# Side-chain swaps in a minibinder against a PAS domain protein

The target is a PAS domain-containing protein from Rhodospirillales.

Target sequence: MKRYTEEERQVWEEKNRALYEYWLSIHPDKTTLPGRQHLDPMDIPALLPNIWLVDVVQDPLRFRFRLFGTAHYAAMDRDCTGMWIDEAFPDFTRSGFDQDYINIVETKLPSYRKGSASYHIPNYKTIERIMLPLAENGTDVDMILALTVYF

Starting binder: DDDDLDEQFPEVIKFATDSPKELKAWYDFLAKNPEIAASLRALYRELQRKRREFESGSGSAADVRKAKRAFRRLLAEIRRRVRQ

Co-folded model of the target and the binder:
């Protein structure tokens, strides 16, 4: 199900828009989310440097960085691959930054954000970020496909 | 354009392997086997050429699928060798 209209997306940064449109194109059908198995890196090579993946783990709900494209290393000054997000960024839960992640899991809808660079992004002032739900079984979100451009 | 493809190639390998721990072994294997690395890059460039042709209306989806299968086949062979 679409969350953002074509008109709304026209003002997005171009890589954010391209990834959203790619995510739409890989849906098995109108009611079934794509999973990691539908994501083909060979179809979106220009986006990969800015892509990052998050594992969604349940019981309890928790988020872990799975994979980063190389653009993020310059922005973050460290490699957080494999870390729980709440351990890499202690303010993640306390400051409510996890709410977008929780909302994506609960609603199965994407989240676009343009705003201040937060956390440990010392060389940039703003970001544009898209986060998209993935579900191996088509229903239960188990991964978040994300892309961030830094300004 | 060829420089853009060379920059893209490592990212494609990273996301295709989807395993940071295996990625170092992949890079080590490709460094030790430059003819295989060259073949994989050539297949990647052919895939991108067929994609551009299809997007511009001068090529076919079948050609893209064929190029993708060839690239994927060599990736699978490399994965088998890296894991041994």
């Amino acid at each position: 199900m679409k969350r953002y209209t074509e008109e709304e997306r026209q003002v997005w940064e171009e890589k954010n828009r391209a990834l959203y449109e790619y995510w739409l194109s890989i849906h098995p059908d109108k009611t079934t989310l794509p999973g990691r198995q539908h994501l083909d890196p060979m179809d979106i090579p220009a986006l990969l440097p800015n892509i990052w993946l998050v594992d969604v783990v349940q019981d309890p709900l928790r988020f872990r960085f799975r994979l980063f494209g190389t653009a993020h290393y310059a922005a973050m000054d460290r490699d957080c691959t494999g870390m729980w997000i709440d351990e890499a960024f202690p303010d993640f839960t306390r400051s409510g930054f996890d709410q977008d992640y929780i909302n994506i899991v609960e609603t199965k809808l994407p989240s676009y954000r343009k705003g201040s660079a937060s956390y440990h992004i010392p060389n940039y002032k703003t970001i544009e970020r898209i986060m998209l739900p993935l579900a191996e079984n088509g229903t239960d979100v188990d991964m978040i496909l994300a892309l961030t451009v830094y300004f | 354009d060829d420089d853009d493809l060379d920059e893209q190639f490592p990212e494609v390998i990273k996301f295709a392997t989807d395993s940071p721990k295996e990625l170092k072994a992949w890079y080590d294997f490709l460094a030790k086997n430059p003819e295989i690395a060259a073949s994989l890059r050539a297949l990647y460039r052919e895939l991108q050429r067929k994609r551009r042709e299809f997007e511009s209306g001068s090529g076919s989806a079948a050609d893209v699928r064929k190029a993708k299968r060839a690239f994927r086949r060599l990736l699978a062979e490399i994965r088998r060798r890296v894991r041994q």

All structures and affinity changes here are predictions, with no laboratory measurement behind them.

1. With p.Phe15Tyr + p.Phe71Tyr, predicted affinity decreases sharply against the starting design, which stays the running best. In that design, binder Phe15 on helix 1 nestles among target Pro41, Leu48, Ile51, Leu53, Leu67, Phe68 and Gly69, while binder Phe71 on helix 4 rests against target Met42. The variant cannot be placed reliably on the target. Burying a hydroxyl in nonpolar surroundings is plausibly costly, but neither swap can be blamed alone.

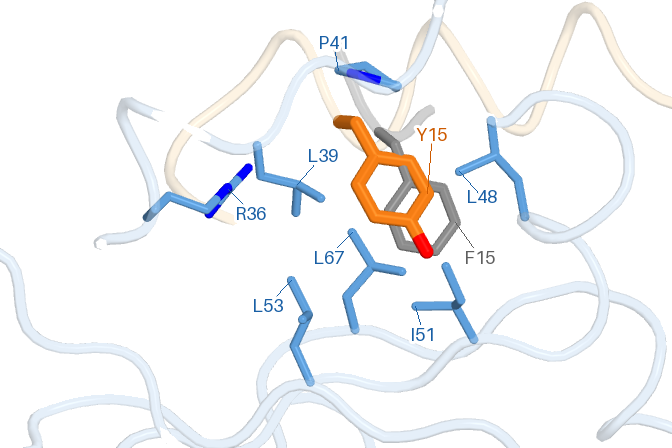
The p.Phe15Tyr swap, with the old side chain gray, the new one orange and target residues, including Pro41, Leu48, Ile51 and Leu53, blue. The close-ups each come from a single predicted structure, whose polar contacts are dashed; only those that persist from model to model count as bonds in the text.

2. The swap p.Glu11Gln decreases predicted affinity and is dropped. Binder Glu11, on helix 1, lies against target Leu48, Pro49 and Thr70, hydrogen-bonding to both the backbone and side chain of Thr70. Glutamine keeps the packing and the backbone bond but loses the side-chain bond, which may contribute to the decline.

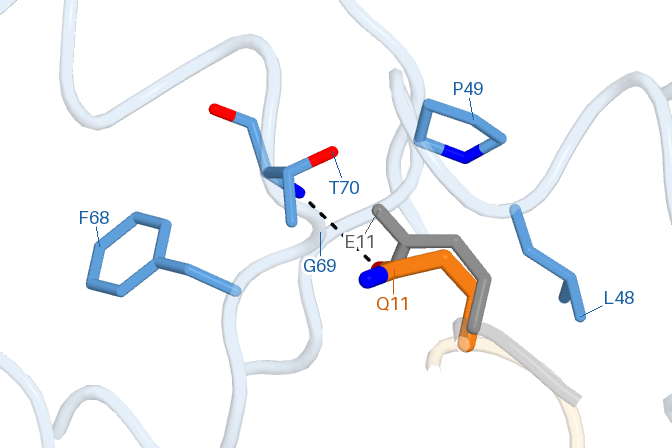
The p.Glu11Gln swap beside target Leu48, Pro49 and Thr70.

3. For p.Asp18Glu + p.Arg51His, predicted affinity decreases steeply, so the starting design stands. Binder Asp18, in the loop after helix 1, forms salt bridges with target Arg36 and Arg66; the longer glutamate holds Arg66 but lets go of Arg36. Binder Arg51, on helix 3, pairs with target Asp43 and hydrogen-bonds to the backbone of target Met42, whereas the shorter, mostly neutral histidine only grazes Met42. Either loss of charge pairing could be responsible.

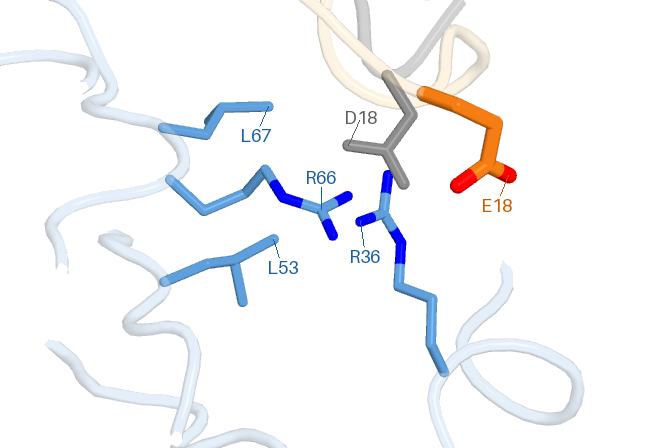
The p.Asp18Glu swap near target Arg36 and Arg66.

4. Predicted affinity is essentially unchanged by p.Glu22Leu, which is not kept. Neither residue at this helix 2 position makes lasting contact with the target. Nearby, binder Pro20 slips off target Leu67 and Thr81, apparently at little cost.

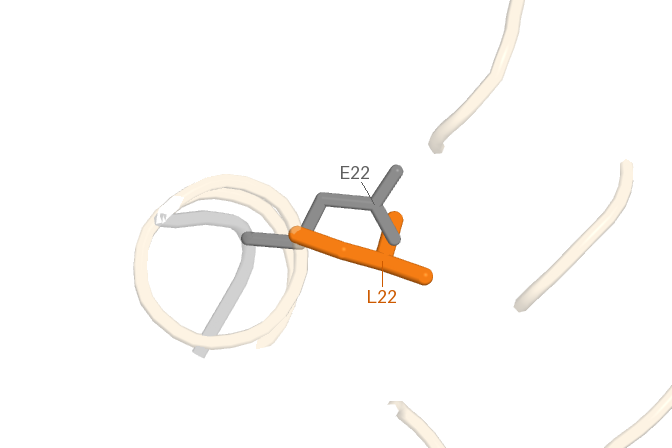
The p.Glu22Leu swap, with no target residue near enough to draw.

5. Combining p.Glu11Asn + p.Tyr44Phe increases predicted affinity, and this variant becomes the running best. Binder Asn11 reproduces glutamate's packing and its hydrogen bonds to target Thr70. On helix 3, binder Tyr44 hardly reaches target Pro45, but Phe44 settles against it, a suitable pairing of nonpolar rings. Binder Glu7 and Gln8 also gain contact with target Pro49 and Ala46, respectively. This comparison alone cannot divide the credit between the swaps.

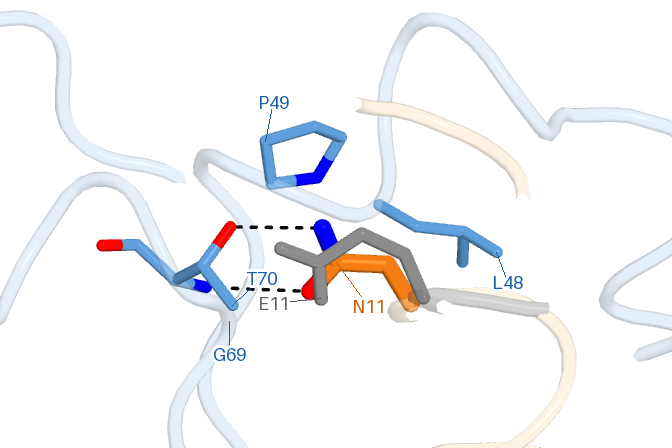
The p.Glu11Asn swap beside target Leu48, Pro49 and Thr70.

6. Reverting with p.Asn11Glu leaves predicted affinity about level, and Asn11 stays. Glutamate makes the same contacts with target Leu48, Pro49 and Thr70. Because this variant differs from the start only by binder Phe44, it suggests that p.Tyr44Phe supplies most of the preceding gain.

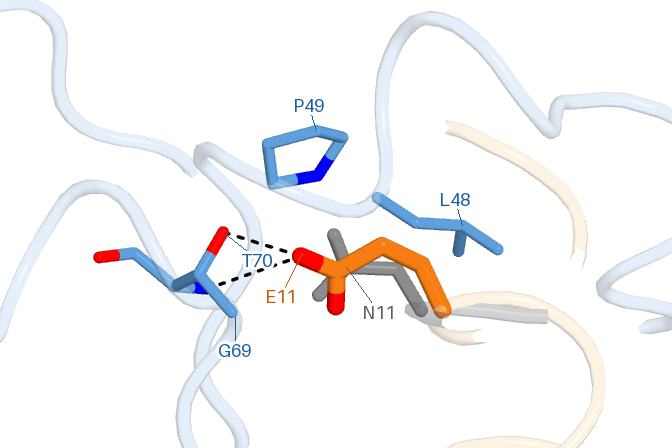
The p.Asn11Glu swap next to target Leu48, Pro49 and Thr70.

7. The pair p.Gln8Ile + p.Leu47Phe makes little difference to predicted affinity and is set aside. On helix 1, binder Ile8 covers target Pro45 and Ala46 as glutamine does. On helix 3, binder Phe47 leans on target Met42, which leucine only brushes. However, binder Arg51 trades its salt bridge with target Asp43 for a bond to that residue's backbone, and binder Val12 leaves target Pro45. Gains and losses may cancel.

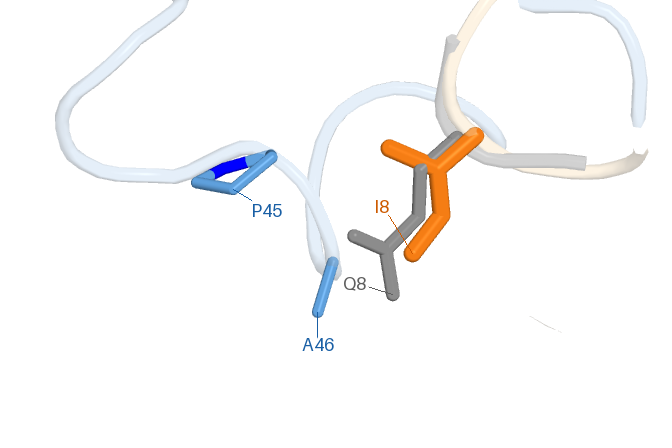
The p.Gln8Ile swap by target Pro45 and Ala46.

8. A large decrease in predicted affinity follows p.Asn11Arg, and the running best is retained. Binder Asn11 fits against target Leu48, Pro49 and Thr70, but with arginine no dependable arrangement of the complex emerges. Arginine is long, positive and unable to accept hydrogen bonds with its side chain, so it probably suits this spot poorly.

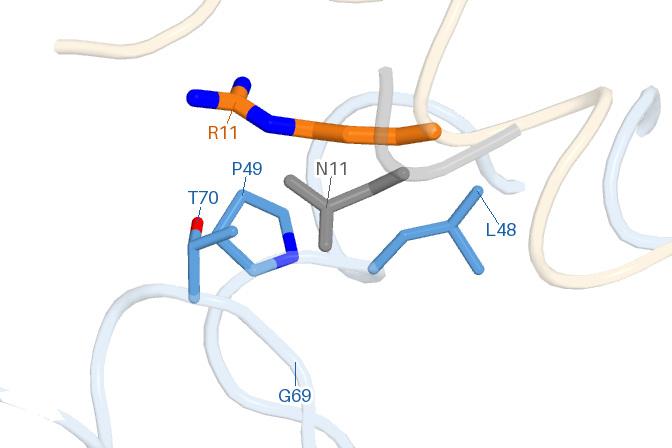
The p.Asn11Arg swap with target Leu48, Pro49 and Thr70.

9. Under p.Phe15Leu + p.Arg51Asp, predicted affinity decreases greatly, and both swaps are discarded. Binder Leu15 still touches target Pro41, Leu48 and Leu67 but no longer reaches Ile51, Leu53 or Gly69, suggesting an underfilled pocket. Binder Asp51 loses arginine's hold on target Met42 and Asp43 and brings a negative charge toward an acidic patch. Both changes look unfavorable, though their shares are unknown.

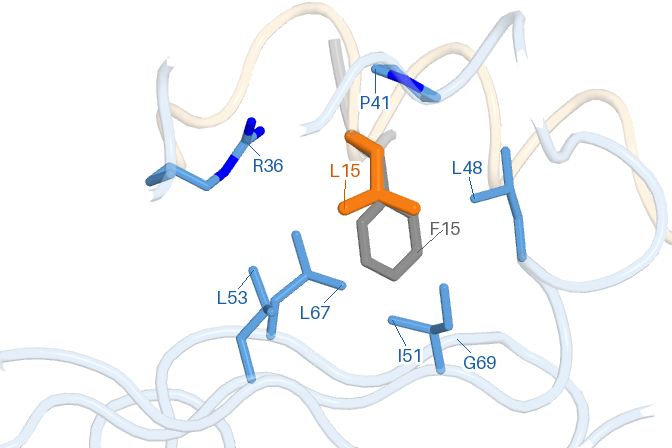
The p.Phe15Leu swap among target Pro41, Leu48, Ile51, Leu53 and Leu67.

10. Predicted affinity increases with p.Ala16Leu, which joins the running best. Binder Ala16, on helix 1, is almost out of reach of target Pro41, whereas leucine packs against the proline ring. The larger side chain probably extends the nonpolar contact around its neighbor, binder Phe15.

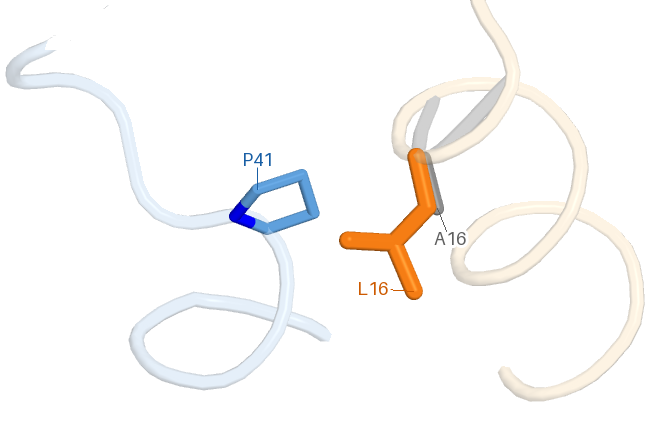
The p.Ala16Leu swap beside target Pro41.

11. Introducing p.Phe15Trp decreases predicted affinity, so binder Phe15 remains. Tryptophan keeps the backbone hydrogen bond to target Arg36 and reaches target Leu39, but gives up target Leu67, Phe68 and Gly69. Binder Lys14 also comes away from target Leu67. The bigger ring seems to fit the pocket differently, sacrificing contact along the target's strand.

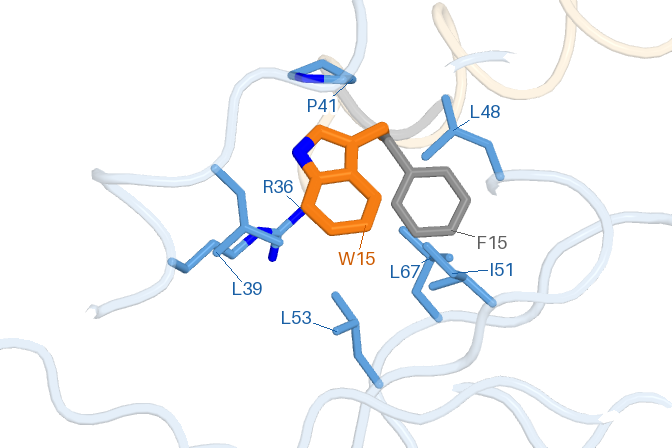
The p.Phe15Trp swap among target Leu39, Pro41, Leu48, Ile51 and Leu67.

12. With p.Lys14Gly, predicted affinity decreases markedly, and the swap is rejected. Binder Lys14, on helix 1, lays its hydrocarbon stem on target Leu67 and hydrogen-bonds to target Tyr73 and the backbone of target Phe68. Glycine retains only a faint touch on Leu67. Those losses probably explain the result, and glycine may also destabilize the helix.

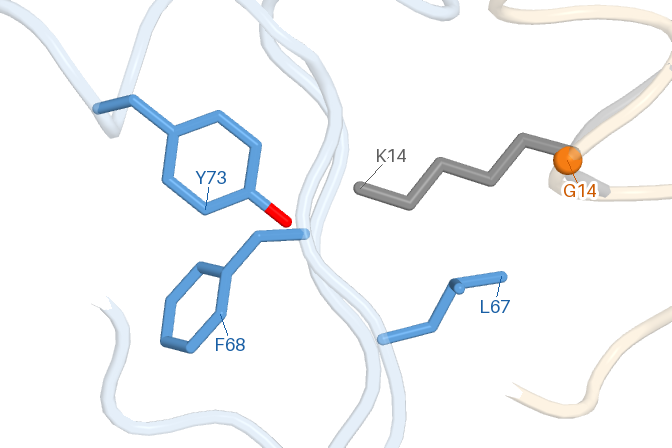
The p.Lys14Gly swap near target Leu67, Phe68 and Tyr73.

13. The swap p.Phe9Leu increases predicted affinity and is carried forward. Neither side chain at this helix 1 position touches the target consistently. The new contact lies elsewhere, between binder Leu75 on helix 4 and target Met42. The binder's helices may settle slightly differently, but that is an inference about an indirect effect.

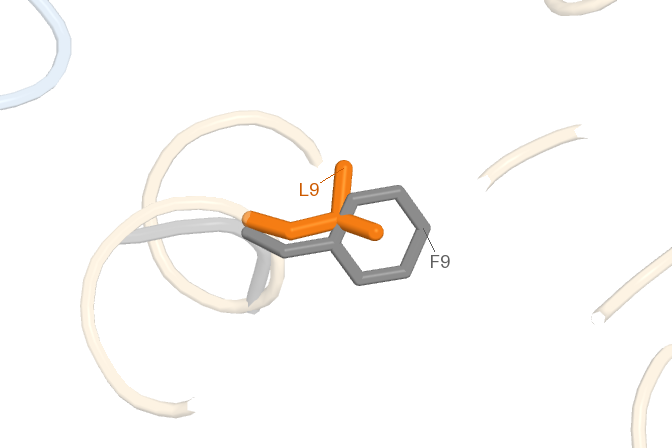
The p.Phe9Leu swap, with no target residue close enough to show.

14. Predicted affinity decreases for p.Arg51Ser, and the running best keeps its arginine. Serine loses the salt bridge to target Asp43 and the hydrogen bond to the backbone of target Met42, and binder Leu75 also leaves Met42. Tested alone, this swap supports the need for a long, positive side chain here, consistent with the histidine and aspartate variants.

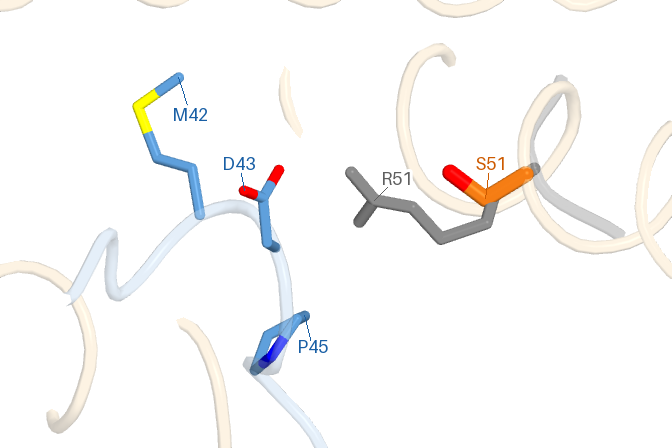
The p.Arg51Ser swap near target Met42, Asp43 and Pro45.

15. On its own, p.Gln8Ile decreases predicted affinity and is not adopted. Binder Gln8 spans target Pro45 and Ala46, while isoleucine now meets only Pro45. In variant 7, with a different background and a partner swap, isoleucine meets both and the outcome is neutral. Contact with Ala46 may therefore matter.

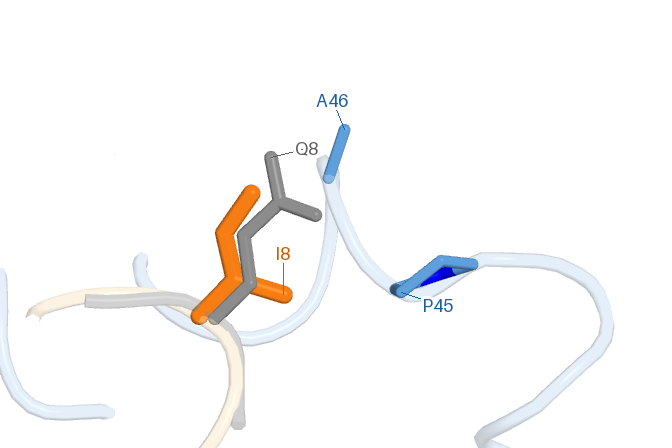
The p.Gln8Ile swap alongside target Pro45 and Ala46.

16. Applied to the present running best, p.Asn11Glu decreases predicted affinity sharply, so Asn11 is kept. The direct contacts with target Leu48, Pro49 and Thr70 are unchanged and do not explain this. Elsewhere, binder Glu7 leaves target Pro49, binder Phe15 leaves target Gly69, and binder Arg51 loses its salt bridge to target Asp43. The same swap is neutral in variant 6, so its effect appears to depend on the surrounding sequence, which now includes binder Leu9 and Leu16.

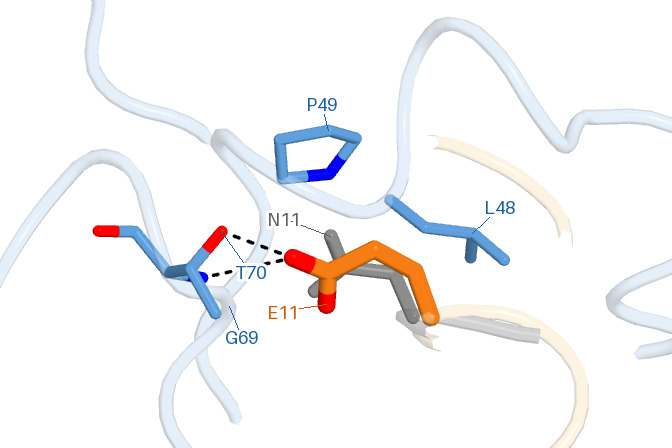
The p.Asn11Glu swap by target Leu48, Pro49 and Thr70.

17. Predicted affinity holds roughly steady with p.Gln8Phe, leaving the running best in place. Binder Phe8 keeps glutamine's contacts with target Pro45 and Ala46 and adds target Pro49. This fits the idea that covering Ala46 is useful, while showing that extra contact need not bring a gain.

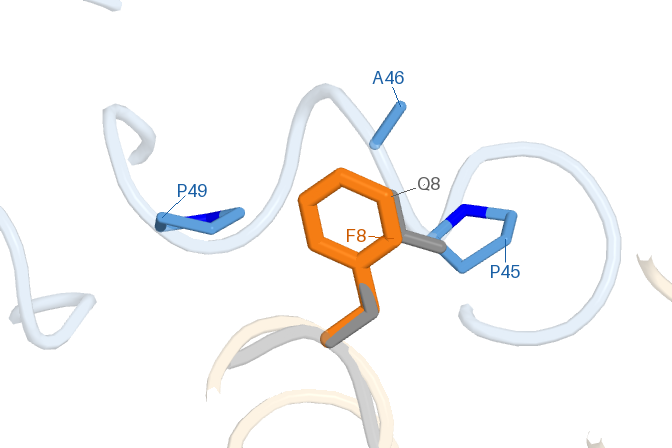
The p.Gln8Phe swap against target Pro45, Ala46 and Pro49.

The best design overall is variant 13, which carries p.Phe9Leu + p.Glu11Asn + p.Ala16Leu + p.Tyr44Phe. Its predicted affinity is far above that of the start, and its interface is modelled with confidence.

Final binder: DDDDLDEQLPNVIKFLTDSPKELKAWYDFLAKNPEIAASLRALFRELQRKRREFESGSGSAADVRKAKRAFRRLLAEIRRRVRQ

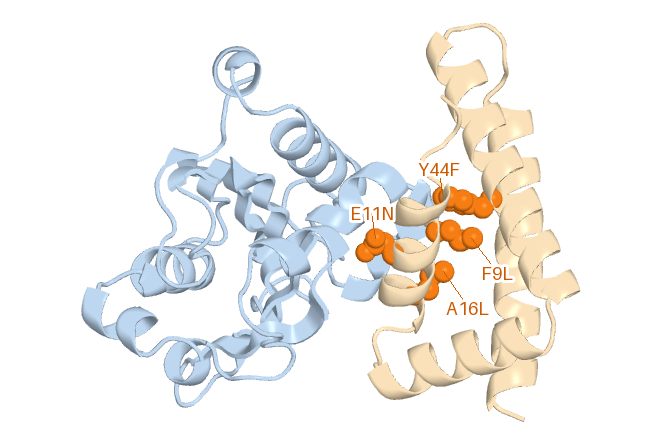
The final complex, with the target pale blue, the binder pale orange and the side chains that differ from the start as orange spheres.

The predictions favor a binder that fills the target's nonpolar pocket around Leu48, Ile51, Leu53 and Leu67 with phenylalanine at position 15. Beside it, they favor binder Asn11 bonding to target Thr70, Lys14 lying along target Leu67 and Phe68, and glutamine or phenylalanine at position 8 covering target Pro45 and Ala46. Binder Phe44 suits target Pro45. Leucine is also favored at binder positions 9 and 16, although neither is a steady contact in the final model.

Around this nonpolar center, the favored design matches the target's charges. Binder Asp18 pairs with target Arg36 and Arg66, while binder Arg51, Lys68 and Arg72 meet the acidic patch of target Asp40 and Asp43. Target Met42 is covered by binder Lys68, Phe71, Arg72 and Leu75. Of these positions, only 51 is tested alone.

The predictions argue against tryptophan at binder position 15, glycine at 14, serine at 51 and isoleucine alone at 8. At position 11 they disfavor arginine, glutamine and, in the final background, glutamate. Tyrosine at 15 or 71, leucine at 15, glutamate at 18, and histidine or aspartate at 51 are also suspect, though each is seen only alongside another swap.